Q: The target is the Mut7-C RNAse domain-containing protein: MRFVADAMLGRLATWLRLSGYDTLYWRGDDARLVRLVLAENRLLLTRDTHLPPRLPPHLICLIESDHYDAQLGQVVARFGLSPQIGRLCARCNLPLEPADKTAVRAEVPPFVWQTQERFARCPGCLRIYWEGTHYARMLETLDRLPGRQTGVAAMRKENSQCA

The starting minibinder is: MERTFKFENPDNENIEVWSAAKDDGTYYIEMIELSGDDDGDFEVYKDDVTKEEYEAFIKEKGLELVKEKQ

The predicted pose of the binder on its target:
């Protein structure tokens, strides 16, 4: 599943990338956005009510909330997403590469190096990632989502918001 | 033995702070701004933070405790 988030949903795009889902962040005009969605077969995430009529319903999801955790909850429940944390750079949308723990010692806070065993690096921006607090926060946020605790079927993809 | 804390800013939903109280009486702080827009600070890390500096940081960033884990 690959996404494109429009200009109002930058935080959602960051969360989706942290969850391991290829997500473009779009700040251009709507006509080019519609062409991008069709050309790449991406799912458009938007709060703009003028966009749904311009795309097939299966390629667009209207995001209801302006709060990012509720937005993520809507997307996770609607599409049955399973987070694969540690795969993508949240900034660059690039696959992360394993980094040797000894090699990153000077690049991370001492507390992090002492408490974490597995590290990854973005090949584009060179940022270091680790599983510890990022995974824990992501999992806690997902566990609080209504559909997450009762499973995807409990949400039933009511679809009223993703037309 | 480390205690961890989660904070949020009620006036800025893009900021989350996670901290740990370390055995030596100092703190580790991680502040995250969840944005895909710009090259501003996405994460800020502070280690070996004194208790006074920690309390000042919480006040300065308008943070409220959301969760504590032992």
């Amino acid at each position: 599943m690959r996404f494109v988030a429009d200009a109002m949903l930058g935080r959602l795009a960051t969360w989706l990338r942290l969850s391991g889902y290829d997500t473009l962040y779009w700040r251009g005009d709507d006509a080019r956005l519609v062409r991008l969605v069709l050309a790449e077969n991406r799912l458009l995430l938007t709060r703009d009510t003028h966009l749904p009529p311009r795309l097939p319903p299966h390629l667009i999801c209207l995001i209801e909330s302006d709060h990012y955790d509720a937005q993520l909850g809507q997307v996770v429940a609607r599409f049955g997403l399973s987070p694969q944390i540690g795969r993508l750079c949240a900034r660059c949308n690039l696959p992360l590469e394993p980094a040797d723990k000894t090699a990153v010692r000077a690049e991370v806070p001492p507390f992090v190096w002492q408490t974490q065993e597995r590290f990854a690096r973005c090949p584009g921006c060179l940022r270091i990632y680790w599983e510890g607090t990022h995974y824990a926060r992501m999992l806690e946020t997902l566990d609080r989502l209504p559909g997450r605790q009762t499973g995807v079927a409990a949400m039933r993809k009511e679809n009223s918001q993703c037309a | 033995m480390e205690r961890t804390f989660k904070f949020e800013n009620p006036d800025n939903e893009n900021i989350e702070v996670w901290s740990a109280a370390k055995d030596d009486g100092t703190y580790y702080i991680e502040m995250i701004e969840l944005s895909g827009d710009d090259d501003g600070d996405f994460e800020v890390y502070k280690d070996d933070v004194t208790k006074e500096e920690y309390e000042a940081f919480i006040k300065e960033k308008g943070l409220e405790l959301v969760k504590e884990k032992q």

A: Every structure and outcome here reflects a computed prediction of the interface, not a laboratory measurement.

Q: Which way does E13D shift affinity for the target?

A: Neither way; predicted affinity is about unchanged, so the start remains the parent. Binder Glu13 hydrogen-bonds to target His67 and rests against it, while the shorter Asp only grazes it. A new salt bridge from binder Asp37 to target Arg27 may compensate.

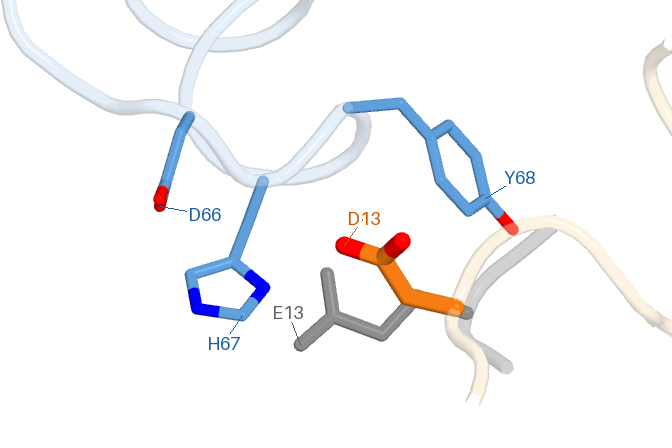
E13D beside target His67, with the old side chain gray, the new one orange and target residues blue. The close-ups each come from a single predicted structure, whose polar contacts are dashed; the text follows the consensus of the predictions, so the two can differ.

Q: How does D47V fare against the parent?

A: Far worse, by prediction. Binder Asp47, in a loop, lies against target Pro110 and hydrogen-bonds to the backbone of target Phe111. Valine's side chain cannot make that bond, which may be why this candidate has no reliable placement.

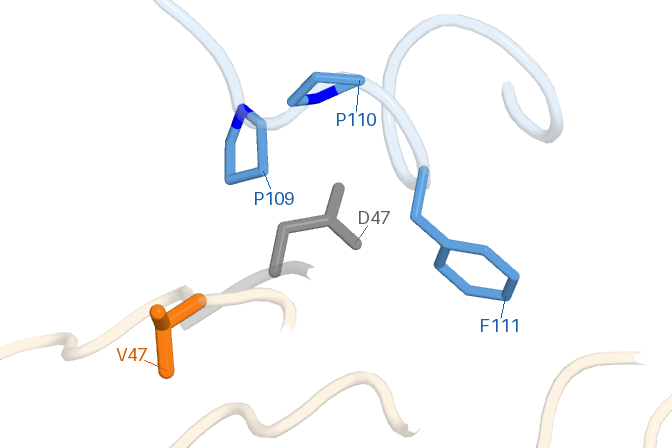
D47V laid onto the parent's pose, near target Pro109, Pro110 and Phe111.

Q: Would you expect L34W to loosen the binder's hold?

A: No, it tightens the modelled hold, and this candidate becomes the parent. On binder strand 3, Leu34 touches target Trp15, whereas Trp34 lies against target Arg11 and Thr14. The broad ring plausibly covers that helix better. Binder Glu16 also gains a salt bridge to target Arg11.

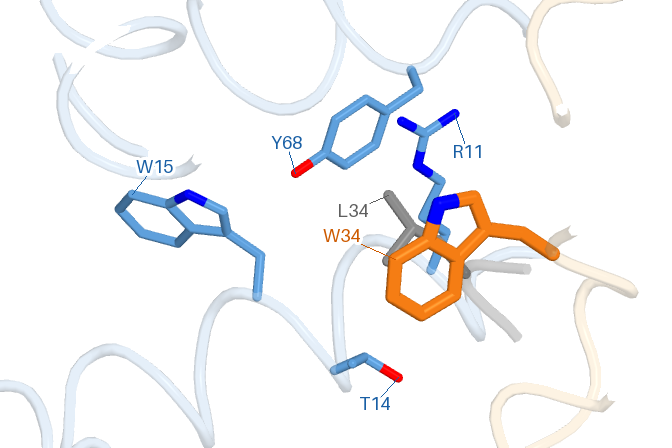
L34W with target Arg11, Thr14 and Trp15.

Q: In which direction does K22Y move affinity?

A: Sharply downward, in the prediction. Binder Lys22, on strand 2, leans on target Phe111; with tyrosine, no dependable pose emerges. A rigid, bulky ring may not fit where the flexible chain does.

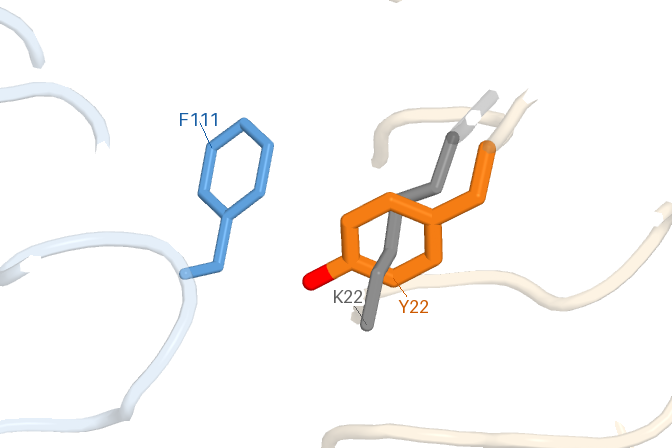
K22Y next to target Phe111.

Q: How does K6I compare with the parent?

A: It is expected to fare about equally, and is not kept. Binder Lys6, on strand 1, sits near the similarly charged target Arg144. Isoleucine removes that pairing and touches target Glu140, while binder Val66 meets target Arg144, all without evident benefit.

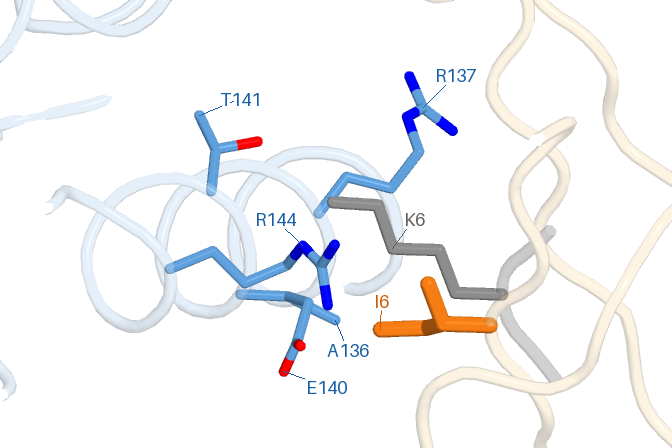
K6I near target Arg137, Glu140 and Arg144.

Q: Does D37E loosen the hold?

A: No, the predicted hold is much the same, and the parent stays. Binder Asp37 forms a salt bridge with target Arg27; Glu37 instead makes a backbone hydrogen bond to target Tyr25. In the same binder loop, Asp39 gains contacts with target Gly10, Arg17 and Tyr25, so the exchange may even out.

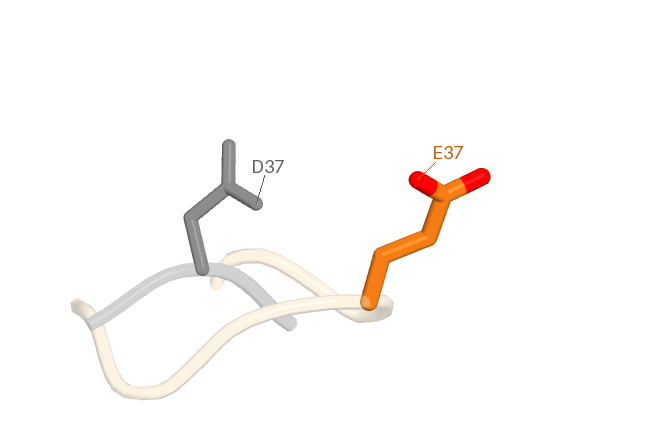
D37E, with the parent laid onto the new pose.

Q: Where does E8Q send affinity?

A: Computed affinity stays about level, and the replacement is not kept. Binder Glu8, on strand 1, only brushes target Arg144, and Gln8 has no lasting contact, so little seems at stake.

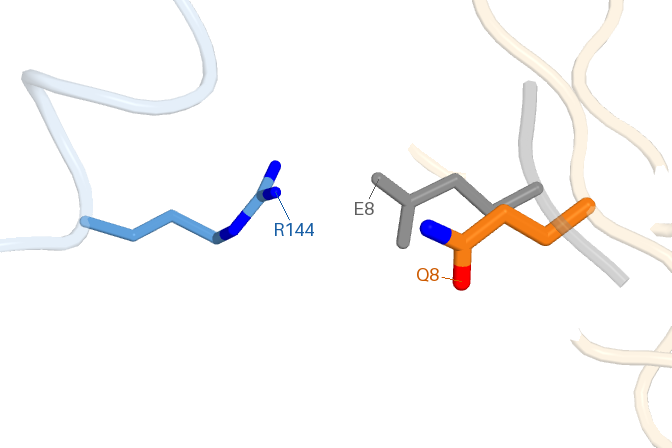
E8Q near target Arg144.

Q: How does the E30G candidate do?

A: It is predicted to do far worse. Binder Glu30, on strand 3, hydrogen-bonds to target Thr133 and forms a salt bridge with target Arg137. Glycine offers neither interaction and may also weaken the strand; the binder can no longer be placed with confidence.

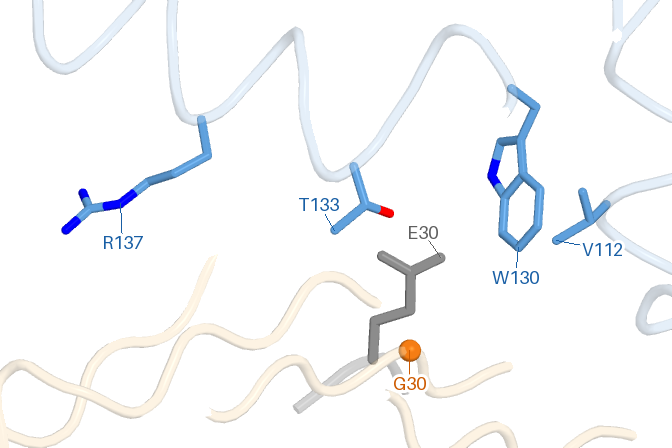
E30G with target Trp130, Thr133 and Arg137.

Q: Would K6E weaken the grip?

A: No, the modelled grip strengthens, and K6E joins L34W in the parent. Binder residue 6 merely swaps one like-charged target neighbor, Arg144, for another, Glu140, which does not explain the gain. Changes elsewhere might: binder Ile32 meets target His134, and binder Asp39 touches target Gly10 and pairs with target Arg17.

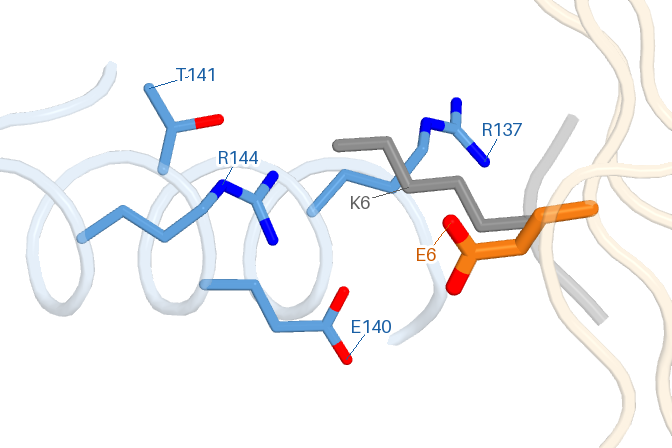
K6E near target Glu140 and Arg144.

Q: Which way does E30H take affinity?

A: Downward; predicted affinity drops. Binder Glu30's bonds to target Thr133 and Arg137 give way to a glancing contact with target His134, and the binder's Asp37 and Asp39 lose contacts too. Together with E30G, this suggests that the negative charge facing target Arg137 matters.

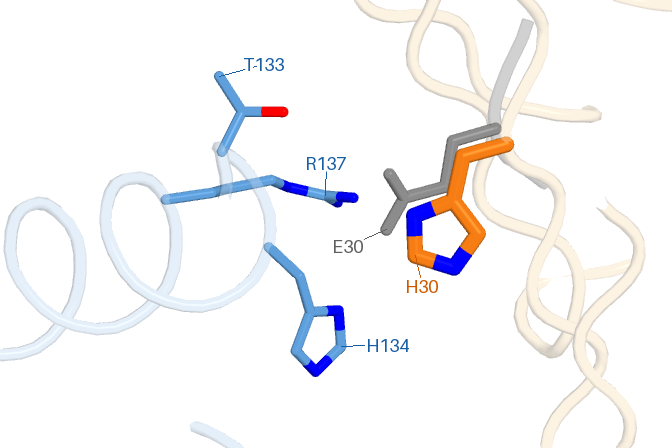
E30H with target Thr133, His134 and Arg137.

Q: Briefly, how does D47F fare?

A: Far worse, as modelled. Binder Phe47 keeps none of Asp47's contacts with target Pro110 and Phe111, probably because the ring is bulky and cannot supply the hydrogen bond. The binder shifts: its Trp18 leaves target Phe111, and its Asp38 replaces Asp37 in bonding to target Gly10.

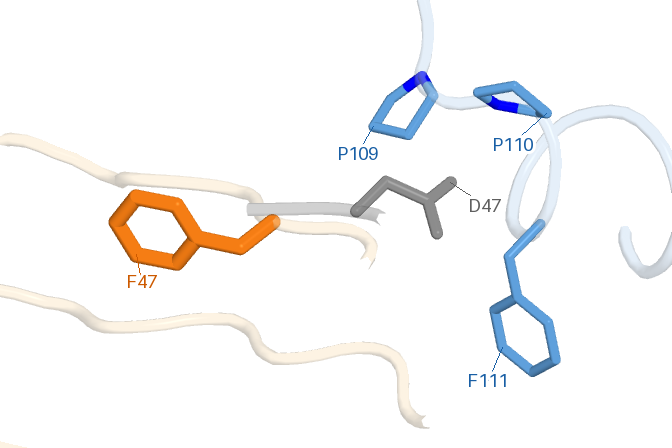
D47F beside target Pro109, Pro110 and Phe111.

Q: Would you expect W18E to loosen the hold?

A: Yes, the computed hold loosens. Binder Trp18, on strand 2, rests against target Phe111 and Thr133. Glutamate gains a hydrogen bond to target Thr133 and a salt bridge with target Arg137, but gives up the aromatic contact, which seems to be worth more. Binder Asp37 and Asp39 also lose contacts.

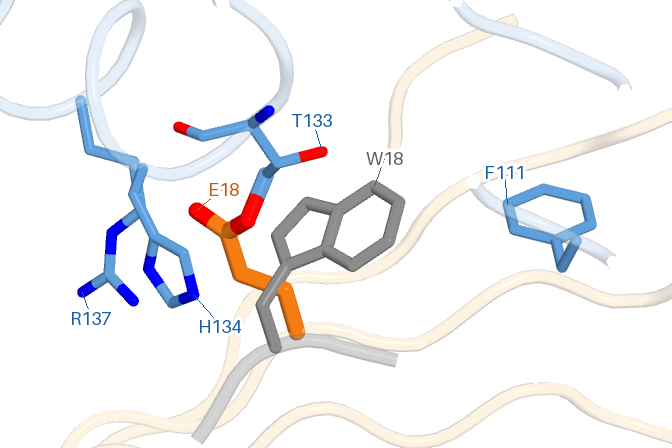
W18E with target Phe111, Thr133 and Arg137.

Q: How does D47E shift affinity?

A: Downward, by prediction. Binder Glu47 keeps the charge but loses target Pro110 and the backbone bond to target Phe111, only skimming the adjacent Pro109. Contacts around binder Asp37 rearrange as well. Aspartate's shorter reach appears to matter.

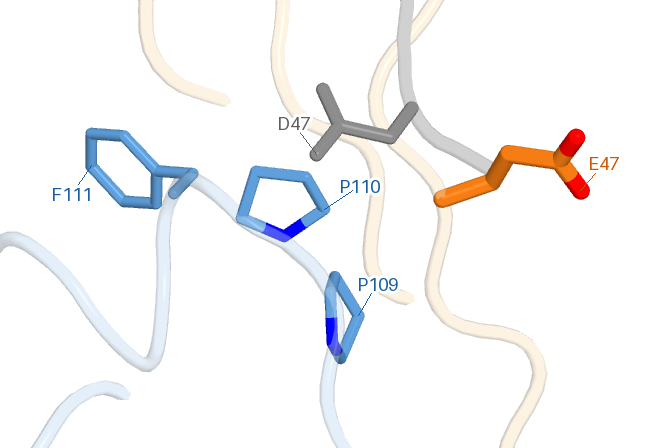
D47E near target Pro109, Pro110 and Phe111.

Q: How does Y28I measure up to the parent?

A: It is predicted to be far worse, with no trustworthy pose. Binder Tyr28, on strand 3, nestles against target Pro109, Phe111 and Val112. Isoleucine is hydrophobic but probably too small to span that patch.

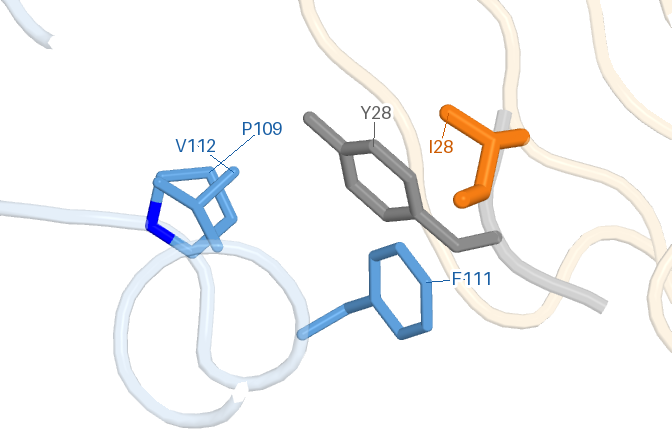
Y28I with target Pro109, Phe111 and Val112.

Q: Does Y28L slacken the hold?

A: Yes, the expected hold is far weaker. Binder Tyr28's fit against that same patch again gives way to an uncertain placement. Different branching does not help, which points to a need for the broad, flat ring.

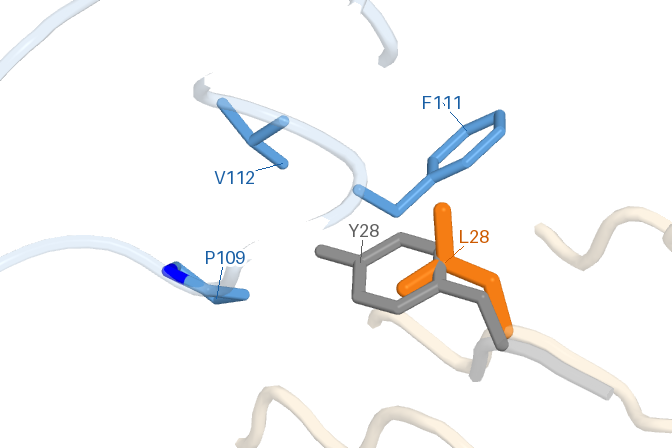
Y28L with target Pro109, Phe111 and Val112.

Q: In which direction does K22L move affinity?

A: Upward; predicted affinity rises, and K22L is carried into the parent. Like lysine, binder Leu22 touches target Phe111, but it may suit the ring better by being nonpolar without tyrosine's bulk. Binder Trp34, Asp37 and Asp38 gain contacts with target Met138, Leu9 and Tyr25, respectively, while binder Trp18 leaves target Thr133 and binder Lys67 loses its salt bridge to target Glu140.

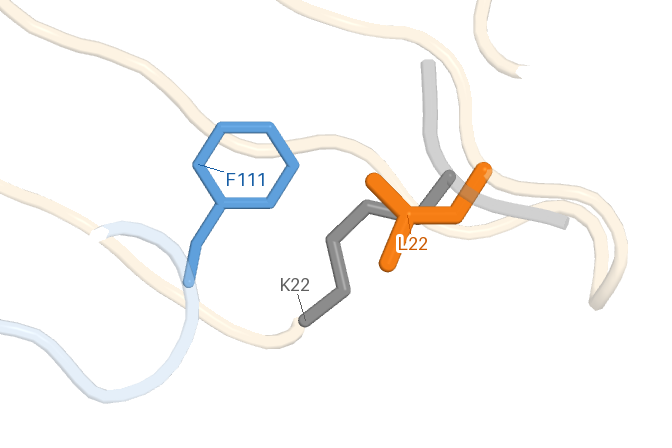
K22L next to target Phe111.

Q: How does E16D fare?

A: Worse, in the prediction. Either acid at this spot on binder strand 2 forms a salt bridge with target Arg11. However, binder Gly36 and Asp37 lose their backbone hydrogen bonds to target Leu9, Gly10 and Arg11. Keeping the bridge with a shorter chain may pull that loop out of register, even though binder Asp38 gains a bridge to target Arg17.

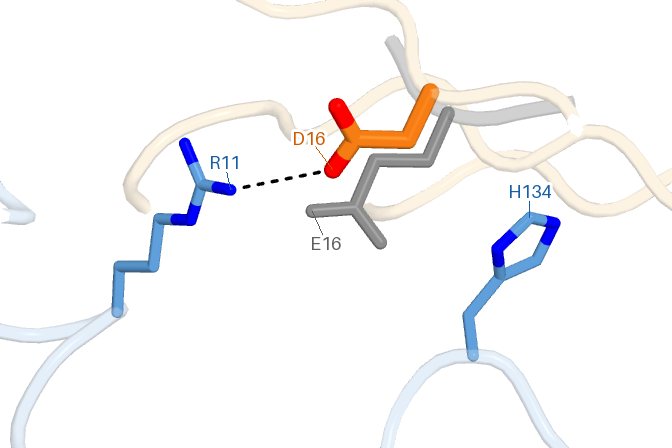
E16D with target Arg11 and His134.

Q: Would you expect D38W to loosen the grip?

A: Yes, the modelled grip loosens greatly. Binder Trp38 retains Asp38's contact with target Tyr25 and adds target Arg91, but the binder moves. Its Glu30 loses target Arg137, and its Gly36 and Asp37 lose backbone bonds to target Arg11 and Leu9. The large ring may pry the loop out of place.

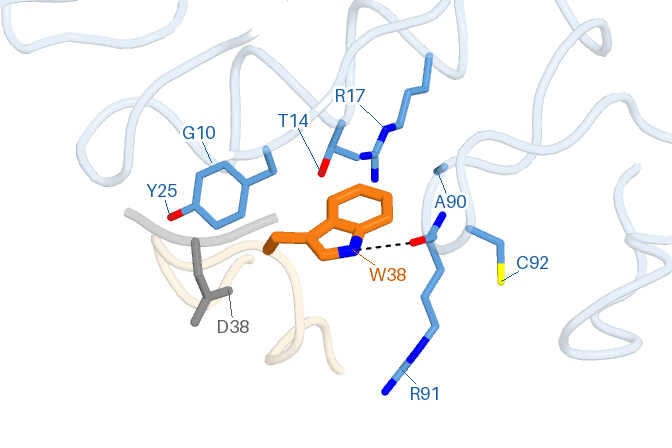
D38W near target Arg17, Tyr25 and Arg91.

Q: Which design comes out best overall?

A: The one combining L34W, K6E and K22L. It is predicted to bind far better than the start, with a confidently modelled interface: MERTFEFENPDNENIEVWSAALDDGTYYIEMIEWSGDDDGDFEVYKDDVTKEEYEAFIKEKGLELVKEKQ

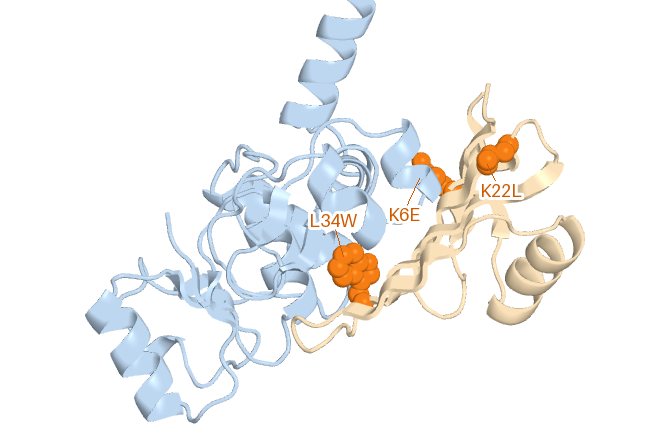
The final complex, with the target pale blue, the binder pale orange and the K6E, K22L and L34W side chains as orange spheres.

Q: What does this target want from a binder?

A: The predictions favor a nonpolar cradle around target Phe111, with aromatic side chains at binder positions 18 and 28 and leucine at 22. Beside it, they favor a short acid, binder Asp47, bonding to the target's backbone.

They also favor glutamates at binder positions 30 and 16, facing target Arg137 and Arg11, and a broad ring at binder position 34 against target Arg11, Thr14 and Met138. Binder Gly36 and Asp37 pair backbone to backbone with the target's Leu9 to Arg11 stretch. Glutamate is preferred at binder position 6 for unclear reasons, while binder positions 8, 13 and 37 tolerate the conservative replacements tried.

On the binder, the predictions argue against tyrosine at 22, tryptophan at 38, losing the rings at 18 or 28, removing the acid at 30, shortening Glu16, and replacing Asp47, even with another acid.